# Edits to a minibinder against CutA

The target is the bacterial divalent-cation tolerance protein CutA.

Target sequence: MTDKVVVFVTCGSASEAGRIARALVEERLAACVSISSSIRSVYRWGGKLCDDREVLLVIKTSRDLFDRVRRAVERMHSYQVPEVICLPVIDGAPNYLNWLAGELGGAAGPVTAPRKPRAGSTRRKK

Starting binder sequence: QNIENFTPEELREYVASLEDVARDGNPRARRQALANVRRLLEAVDDPAIRRRLRRALRRLEAQ

Here is the predicted structure of the unmutated complex.
Amino acid sequence: MTDKVVVFVTCGSASEAGRIARALVEERLAACVSISSSIRSVYRWGGKLCDDREVLLVIKTSRDLFDRVRRAVERMHSYQVPEVICLPVIDGAPNYLNWLAGELGGAAGPVTAPRKPRAGSTRRKK
Amino acid sequence: QNIENFTPEELREYVASLEDVARDGNPRARRQALANVRRLLEAVDDPAIRRRLRRALRRLEAQ
Repeated sequence: MTDKVVVFVTCGSASEAGRIARALVEERLAACVSISSSIRSVYRWGGKLCDDREVLLVIKTSRDLFDRVRRAVERMHSYQVPEVICLPVIDGAPNYLNWLAGELGGAAGPVTAPRKPRAGSTRRKK
Repeated sequence: QNIENFTPEELREYVASLEDVARDGNPRARRQALANVRRLLEAVDDPAIRRRLRRALRRLEAQ
């Protein structure tokens, strides 16, 4: 069981998506943000059918940080009503989830790169 | 967006997003950025921010 979540955000500008992604990682509100190539979004707005090219952000973070992520996105996003939705991670590879947890700002100061588990309790031979 | 509650740093970050949209935004993003740039030019006094907003405005209006 994990407290990790994925947050989807769509942007109408690749440059904006990159800026939001970097800010979230730099503030340790997200461990990783994956940025799609162009996607197509079809939807209704103001009674009209819309068909736009957009960019998808896949934000990896923890459930307790979601409100902070949402507020940060809303402050930076050019849309008046940005898509910000949160999905639970049902399960994940333990070493990846541990790395993810270590990159989030609620944990501590700077976090070192992920470490692979050592074999047994002895030091590796050179 | 509650722009009047932004700290100076938050305002600079938001303006950076408007500049990004002016560079490569889709039609929806550009329409909404244009409205926001115009609103900010009526409210913001900082000359440096106003210069950035005017540049973004020209790019958005040029389409």

All structures here are computed, as is every verdict on whether an edit helps binding, harms it or leaves it alone; nothing was measured.

1. The first candidate changes D to Q at position 24, in the binder's first helix, and is predicted to bind far worse. The aspartate hydrogen-bonds to target S13 and S15, including the backbone of S15. With glutamine, no reliable complex emerges. A short, charged acceptor probably fits these donors in a way that a longer, neutral amide cannot.

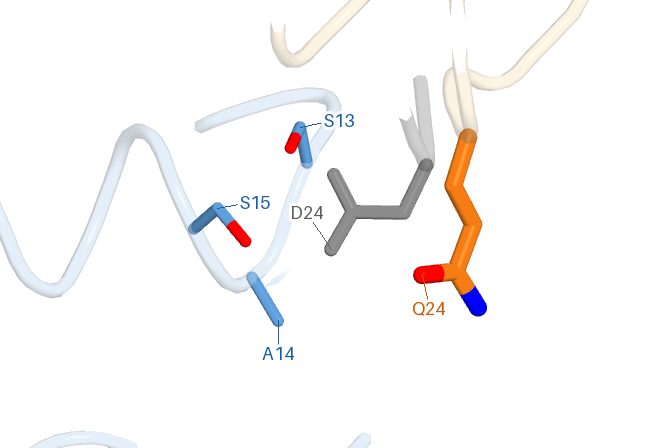
D to Q at position 24 beside target S13, A14 and S15, with the old side chain in gray, the new one in orange and target residues in blue. These views use one predicted model apiece and draw its polar contacts as dashes; the text counts only contacts that most of the models share.

2. With D to L at position 20, also in the first helix, predicted affinity decreases. Leucine still lies against target S15 and E16, but the salt bridge to target R19 and a backbone hydrogen bond to target S13 disappear. Binder E10 also loses its salt bridge to target R75. New packing against target R19 and M76 seems a poor exchange for these polar bonds.

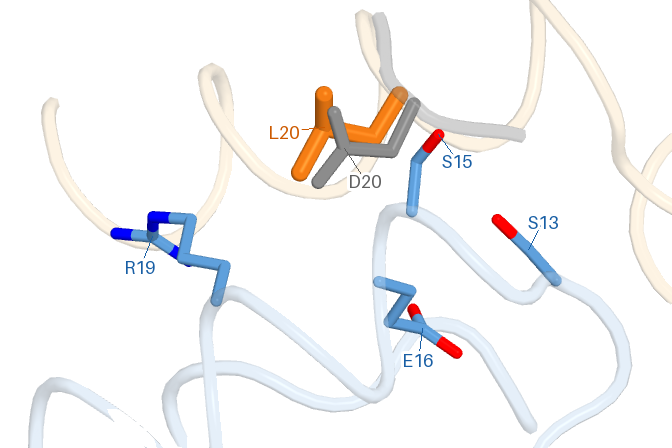
D to L at position 20, with target S13, S15, E16 and R19.

3. This candidate combines Y to F at position 14, N to E at position 26 and R to Y at position 28. It is expected to be a weaker binder, and its placement is uncertain. Binder Y14 only grazes the target. N26, in the loop between the binder's first two helices, bonds to the backbone of target G12 and R53, while binder R28 rests on target Y43 and Y79. Disturbing these last two positions may be the cost, but no edit is isolated here.

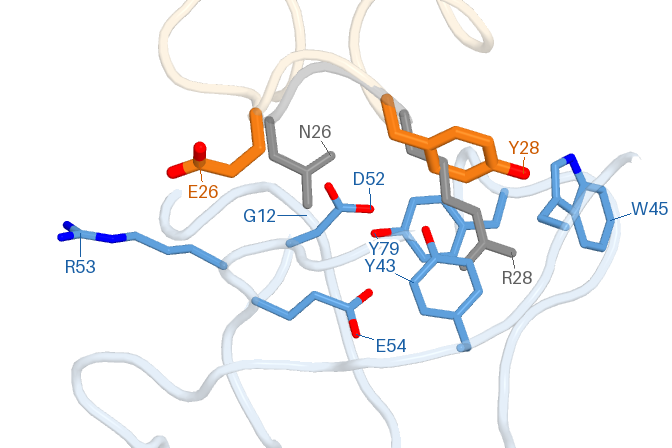
R to Y at position 28 and N to E at position 26, with target G12, Y43, R53 and Y79.

4. Changing E to Y at position 10, A to H at position 29 and Q to T at position 32 is predicted to weaken binding greatly. The model finds no dependable arrangement. Tyrosine cannot keep binder E10's salt bridge to target R75, histidine may crowd alanine's place against target G12 and Y79, and threonine may fall short of the target Q80 backbone. Any of these could contribute.

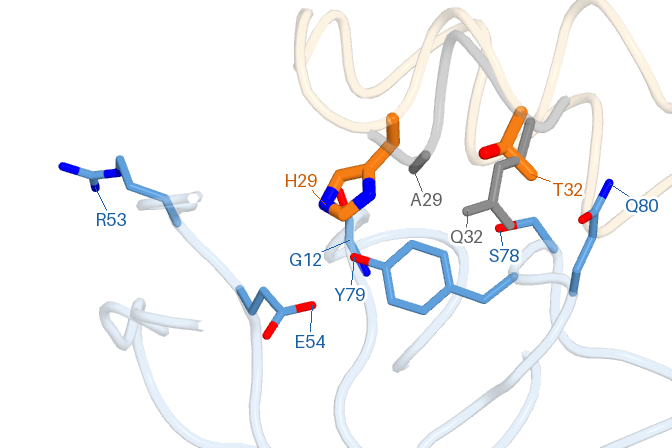
A to H at position 29 and Q to T at position 32, overlaid on the earlier design's pose, with target G12, Y79 and Q80.

5. After D to G at position 24, the modelled interface deteriorates sharply and the binder has no settled position. Glycine has no side chain to bond with target S13 and S15, and it may loosen the helix. Since glutamine also fares badly, the site appears to depend on aspartate's particular reach and charge.

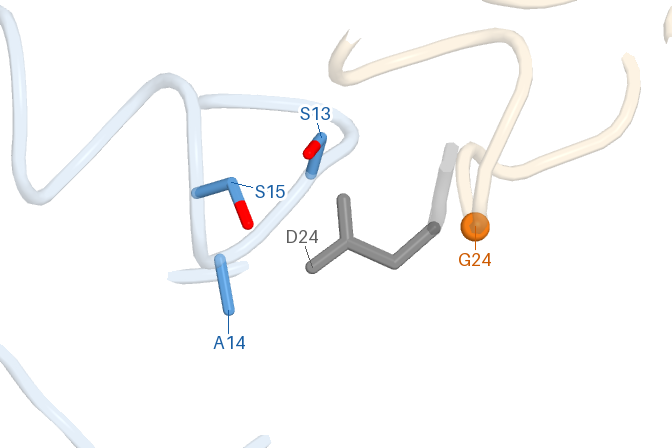
D to G at position 24, with target S13, A14 and S15.

6. The edits Y to Q at position 14, A to E at position 16 and R to F at position 23 give a candidate predicted to bind worse. Binder Q14 gains a hydrogen bond to the backbone of target R75, and binder E16 forms a salt bridge with target R19. However, phenylalanine gives up binder R23's hydrogen bond to target S15, and binder E10 loses its salt bridge. The new polar bonds apparently do not offset the losses.

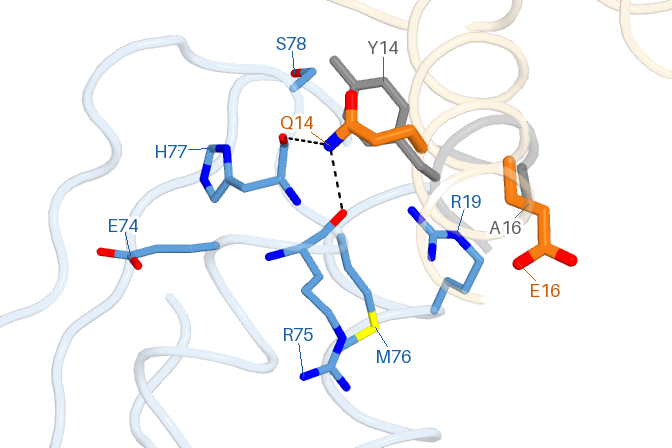
Y to Q at position 14 and A to E at position 16, with target R19 and R75.

7. Predicted affinity falls with D to N at position 20. Asparagine preserves the backbone hydrogen bond to target S13 and the packing on target S15 and E16, losing only the salt bridge to target R19. Because the shape hardly changes, this comparison suggests that the negative charge itself matters, consistent with the leucine result.

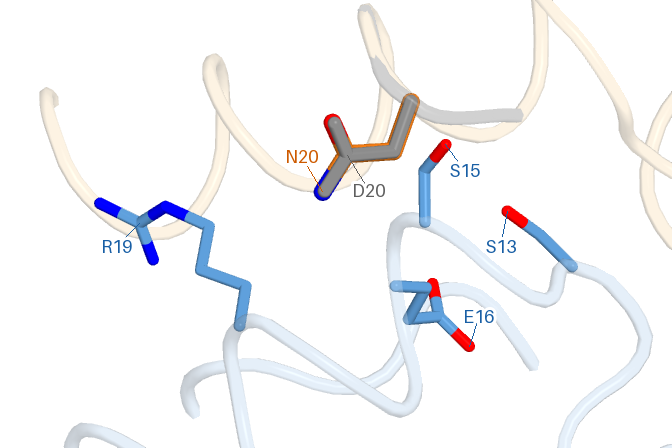
D to N at position 20, with target S13, S15, E16 and R19.

8. Pairing N to Q at position 26 with Q to M at position 32 yields what is expected to be a weaker binder, with no trustworthy pose. The longer amide may overshoot the backbone of target R53, and methionine cannot replace glutamine's side-chain hydrogen bonding near target Q80. Their effects cannot be separated. The starting design remains the running best.

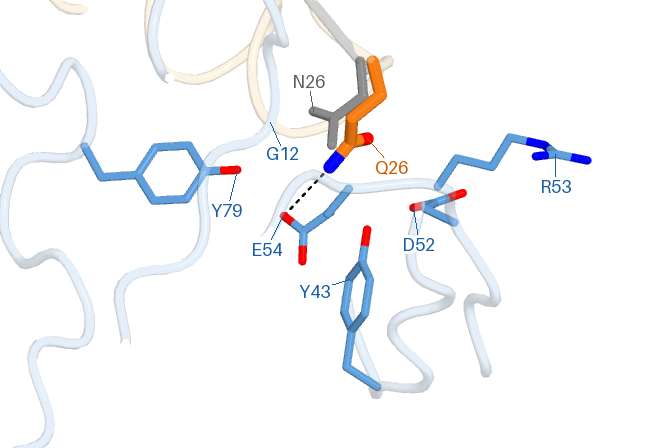
N to Q at position 26, with target G12, R53 and Y79.

9. On its own, Y to F at position 14 is predicted to strengthen binding, and it enters the running best. Both rings only brush target R75, H77 and S78, so the contacts do not explain the gain. Removing a hydroxyl that lacks a good partner could help. The result also points to the edits at positions 26 and 28 as the likelier trouble in candidate 3.

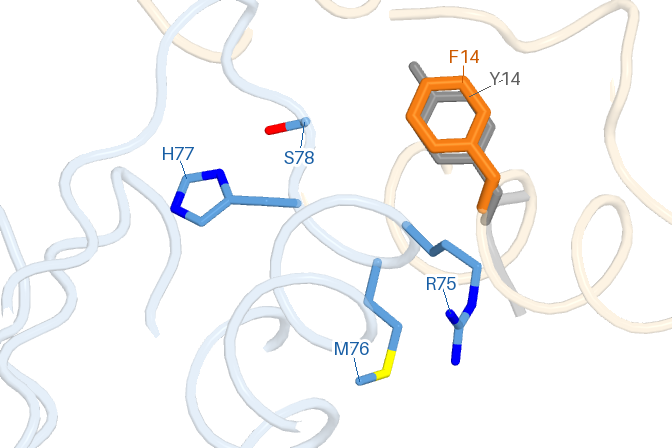
Y to F at position 14, with target R75, M76, H77 and S78.

10. With S to V at position 17, the modelled interface improves, and the edit is kept. Serine hydrogen-bonds to target E16 and the backbone of target M76, whereas valine packs against both and against target R19. Binder E13 and F14 now also meet target M76, and binder V21 meets target E16. A compact nonpolar group seems to seat the first helix better than the hydroxyl does.

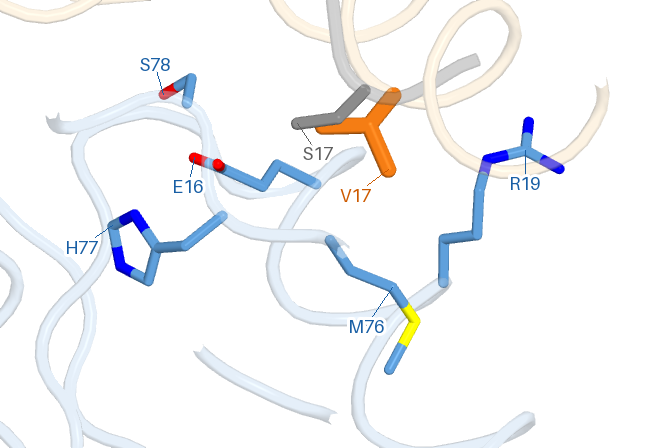
S to V at position 17, with target E16, R19 and M76.

11. The candidate with E to R at position 9 and Q to D at position 32 is predicted to bind better and becomes the running best. Binder E9 has no lasting contact, while arginine just reaches the oppositely charged target E27. In the second helix, D32 keeps the hydrogen bond to the target Q80 backbone and packs on Q80 as well as Y79. Binder R28 gains a bond to the target V81 backbone. Either edit, or both, may be responsible.

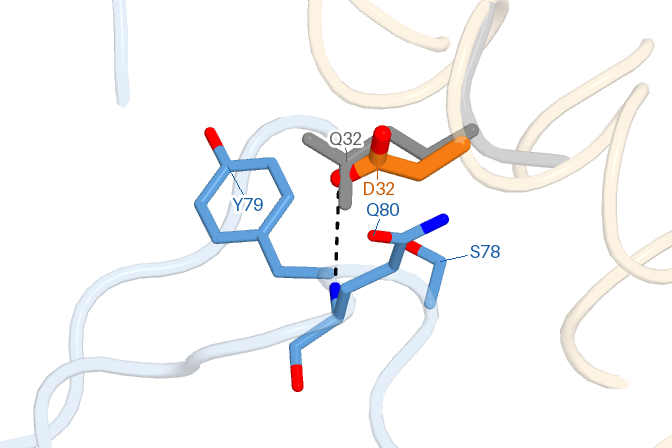
Q to D at position 32, with target S78, Y79 and Q80.

12. Next come E to L at position 13, A to G at position 16 and L to A at position 40. Predicted affinity increases, and all three are carried forward. Leucine removes a negative charge near target E27 and packs on target A23 and M76. Binder G16 trades packing on target R19 for a backbone hydrogen bond to it, while position 40 makes no steady contact before or after. Binder R9 now lies against target E27, and binder V17 reaches target S78. Relief of charge repulsion is a plausible cause, though not an isolated one.

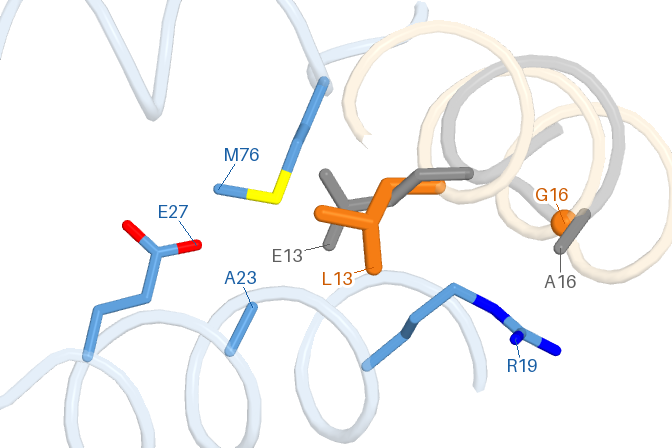
E to L at position 13 and A to G at position 16, with target R19, A23, E27 and M76.

13. Together, F to I at position 6, G to K at position 16 and D to E at position 32 are predicted to weaken binding severely. Isoleucine loses the ring's contact with target R75, lysine puts a positive charge beside target R19, and glutamate keeps the bond to the target Q80 backbone but no longer packs on that residue. Binder R9 also loses the salt bridge it makes with target E27 in the running best. Repulsion and lost packing probably outweigh the contacts gained elsewhere.

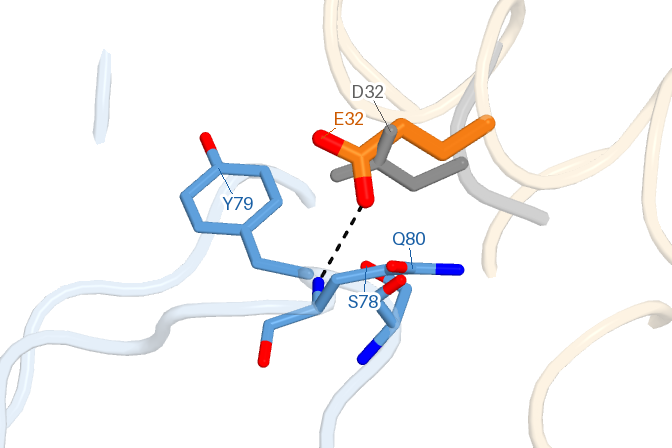
D to E at position 32, with target S78, Y79 and Q80.

14. The single edit D to E at position 20 is expected to make a much weaker binder. The salt bridge to target R19 survives, but packing on target E16 is lost, and binder D24 no longer packs on target S15. The extra methylene may push this end of the helix out of place. Taken with leucine and asparagine, this suggests that the position needs both negative charge and short reach.

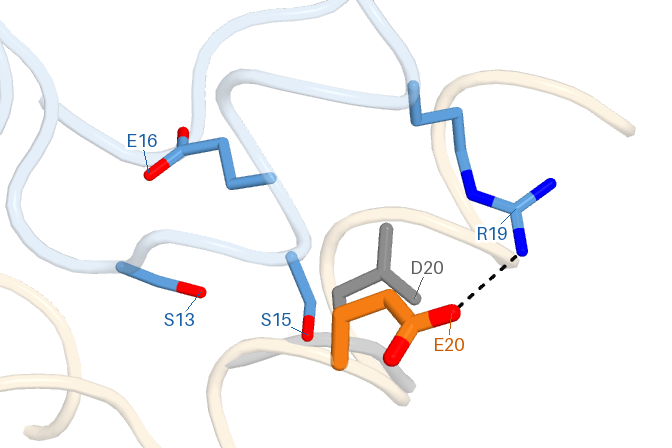
D to E at position 20, with target S13, S15, E16 and R19.

15. With F to W at position 6, R to Q at position 9 and V to P at position 21, predicted affinity drops steeply. No credible complex is obtained. Glutamine cannot form a salt bridge with target E27, and tryptophan adds bulk beside target R75. Proline, replacing a valine that touches target E16, may distort the helix between binder D20 and D24. The individual costs are unknown.

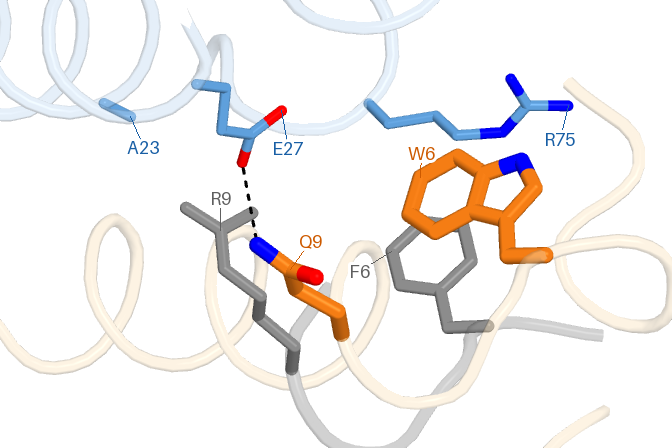
R to Q at position 9 and F to W at position 6, with target A23, E27 and R75.

16. Changing N to D at position 26 is predicted to make binding far worse, and the binder's placement becomes unreliable. In the running best, this asparagine hydrogen-bonds to target Y79 and the backbone of target R53, while its own backbone pairs with target G12. Aspartate has a similar shape but lacks the amide donor, and it brings negative charge near target D52 and E54. Since candidates bearing glutamate or glutamine here also fare worse, a short neutral amide seems the best fit.

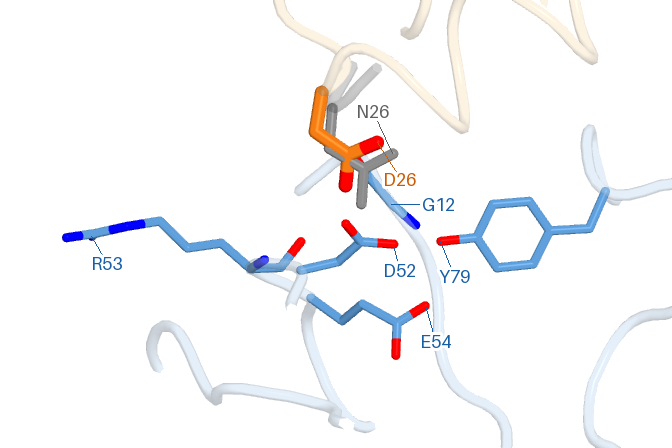
N to D at position 26, overlaid on the earlier design's pose, with target G12, D52, R53, E54 and Y79.

17. The modelled interface deteriorates markedly with D to G at position 20, R to K at position 28 and A to V at position 29. No well-defined pose remains. Glycine removes the charge that pairs with target R19. Lysine may not reproduce arginine's contacts with target Y79 and the V81 backbone, and valine may be too bulky against target G12 and Y79. The blame cannot be apportioned.

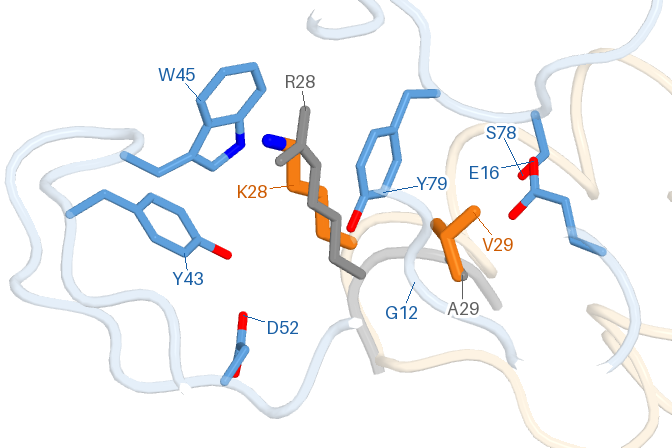
R to K at position 28 and A to V at position 29, with target G12, Y43 and Y79.

18. A candidate carrying D to E at position 20 and G to R at position 25 is predicted to bind much worse, with no convincing placement on the target. Binder G25 sits in the loop and only skims target G12 and S13, where arginine might crowd the approach or strain the turn. Glutamate at position 20 is already very costly alone, so the arginine's own effect is unclear.

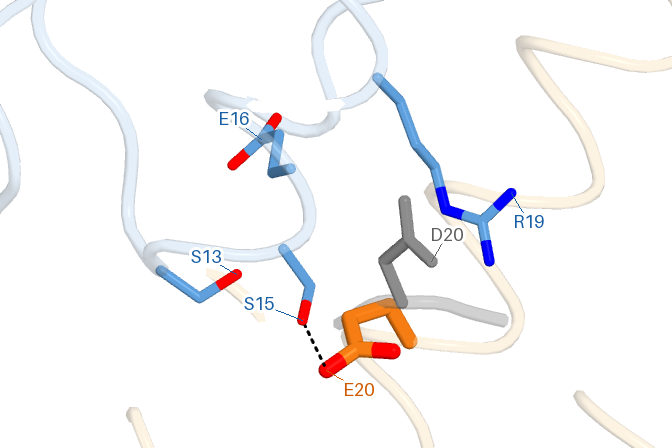
D to E at position 20, with target S13, S15, E16 and R19.

The best design overall is candidate 12. It differs from the start in carrying R9, L13, F14, G16, V17, D32 and A40. It is predicted to bind far better than the starting design, and its interface is modelled with confidence.

Final binder sequence: QNIENFTPRELRLFVGVLEDVARDGNPRARRDALANVRRALEAVDDPAIRRRLRRALRRLEAQ

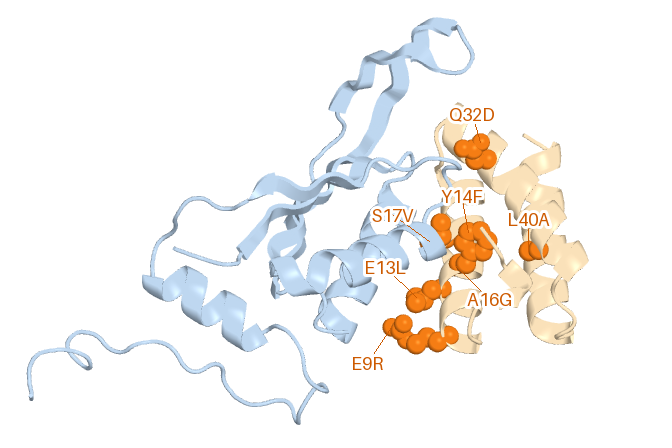
The whole final complex, with the target in pale blue, the binder in pale orange and side chains that differ from the start as orange spheres.

For this target, the predictions favor a precise polar core of short side chains. Binder position 20 prefers aspartate to pair with target R19, position 24 prefers aspartate to bond with target S13 and S15, and position 26 prefers asparagine against target G12, R53 and Y79. Even conservative changes of length or charge at these positions lower predicted affinity.

Beside that core, the predictions favor nonpolar side chains around target M76: valine at binder position 17 and phenylalanine at 14, each supported by a single edit, and leucine at 13. The remaining preferences rest on combined edits and are less certain. They are binder R9 opposite target E27, binder F6 and E10 against target R75, and a small residue at binder position 16 beside target R19. On the second helix, they are binder R28, a small A29 and D32 along the target loop from Y79 to V81. The predictions advise against like charges near target R19 or E27, added bulk near target G12, and proline within the first helix.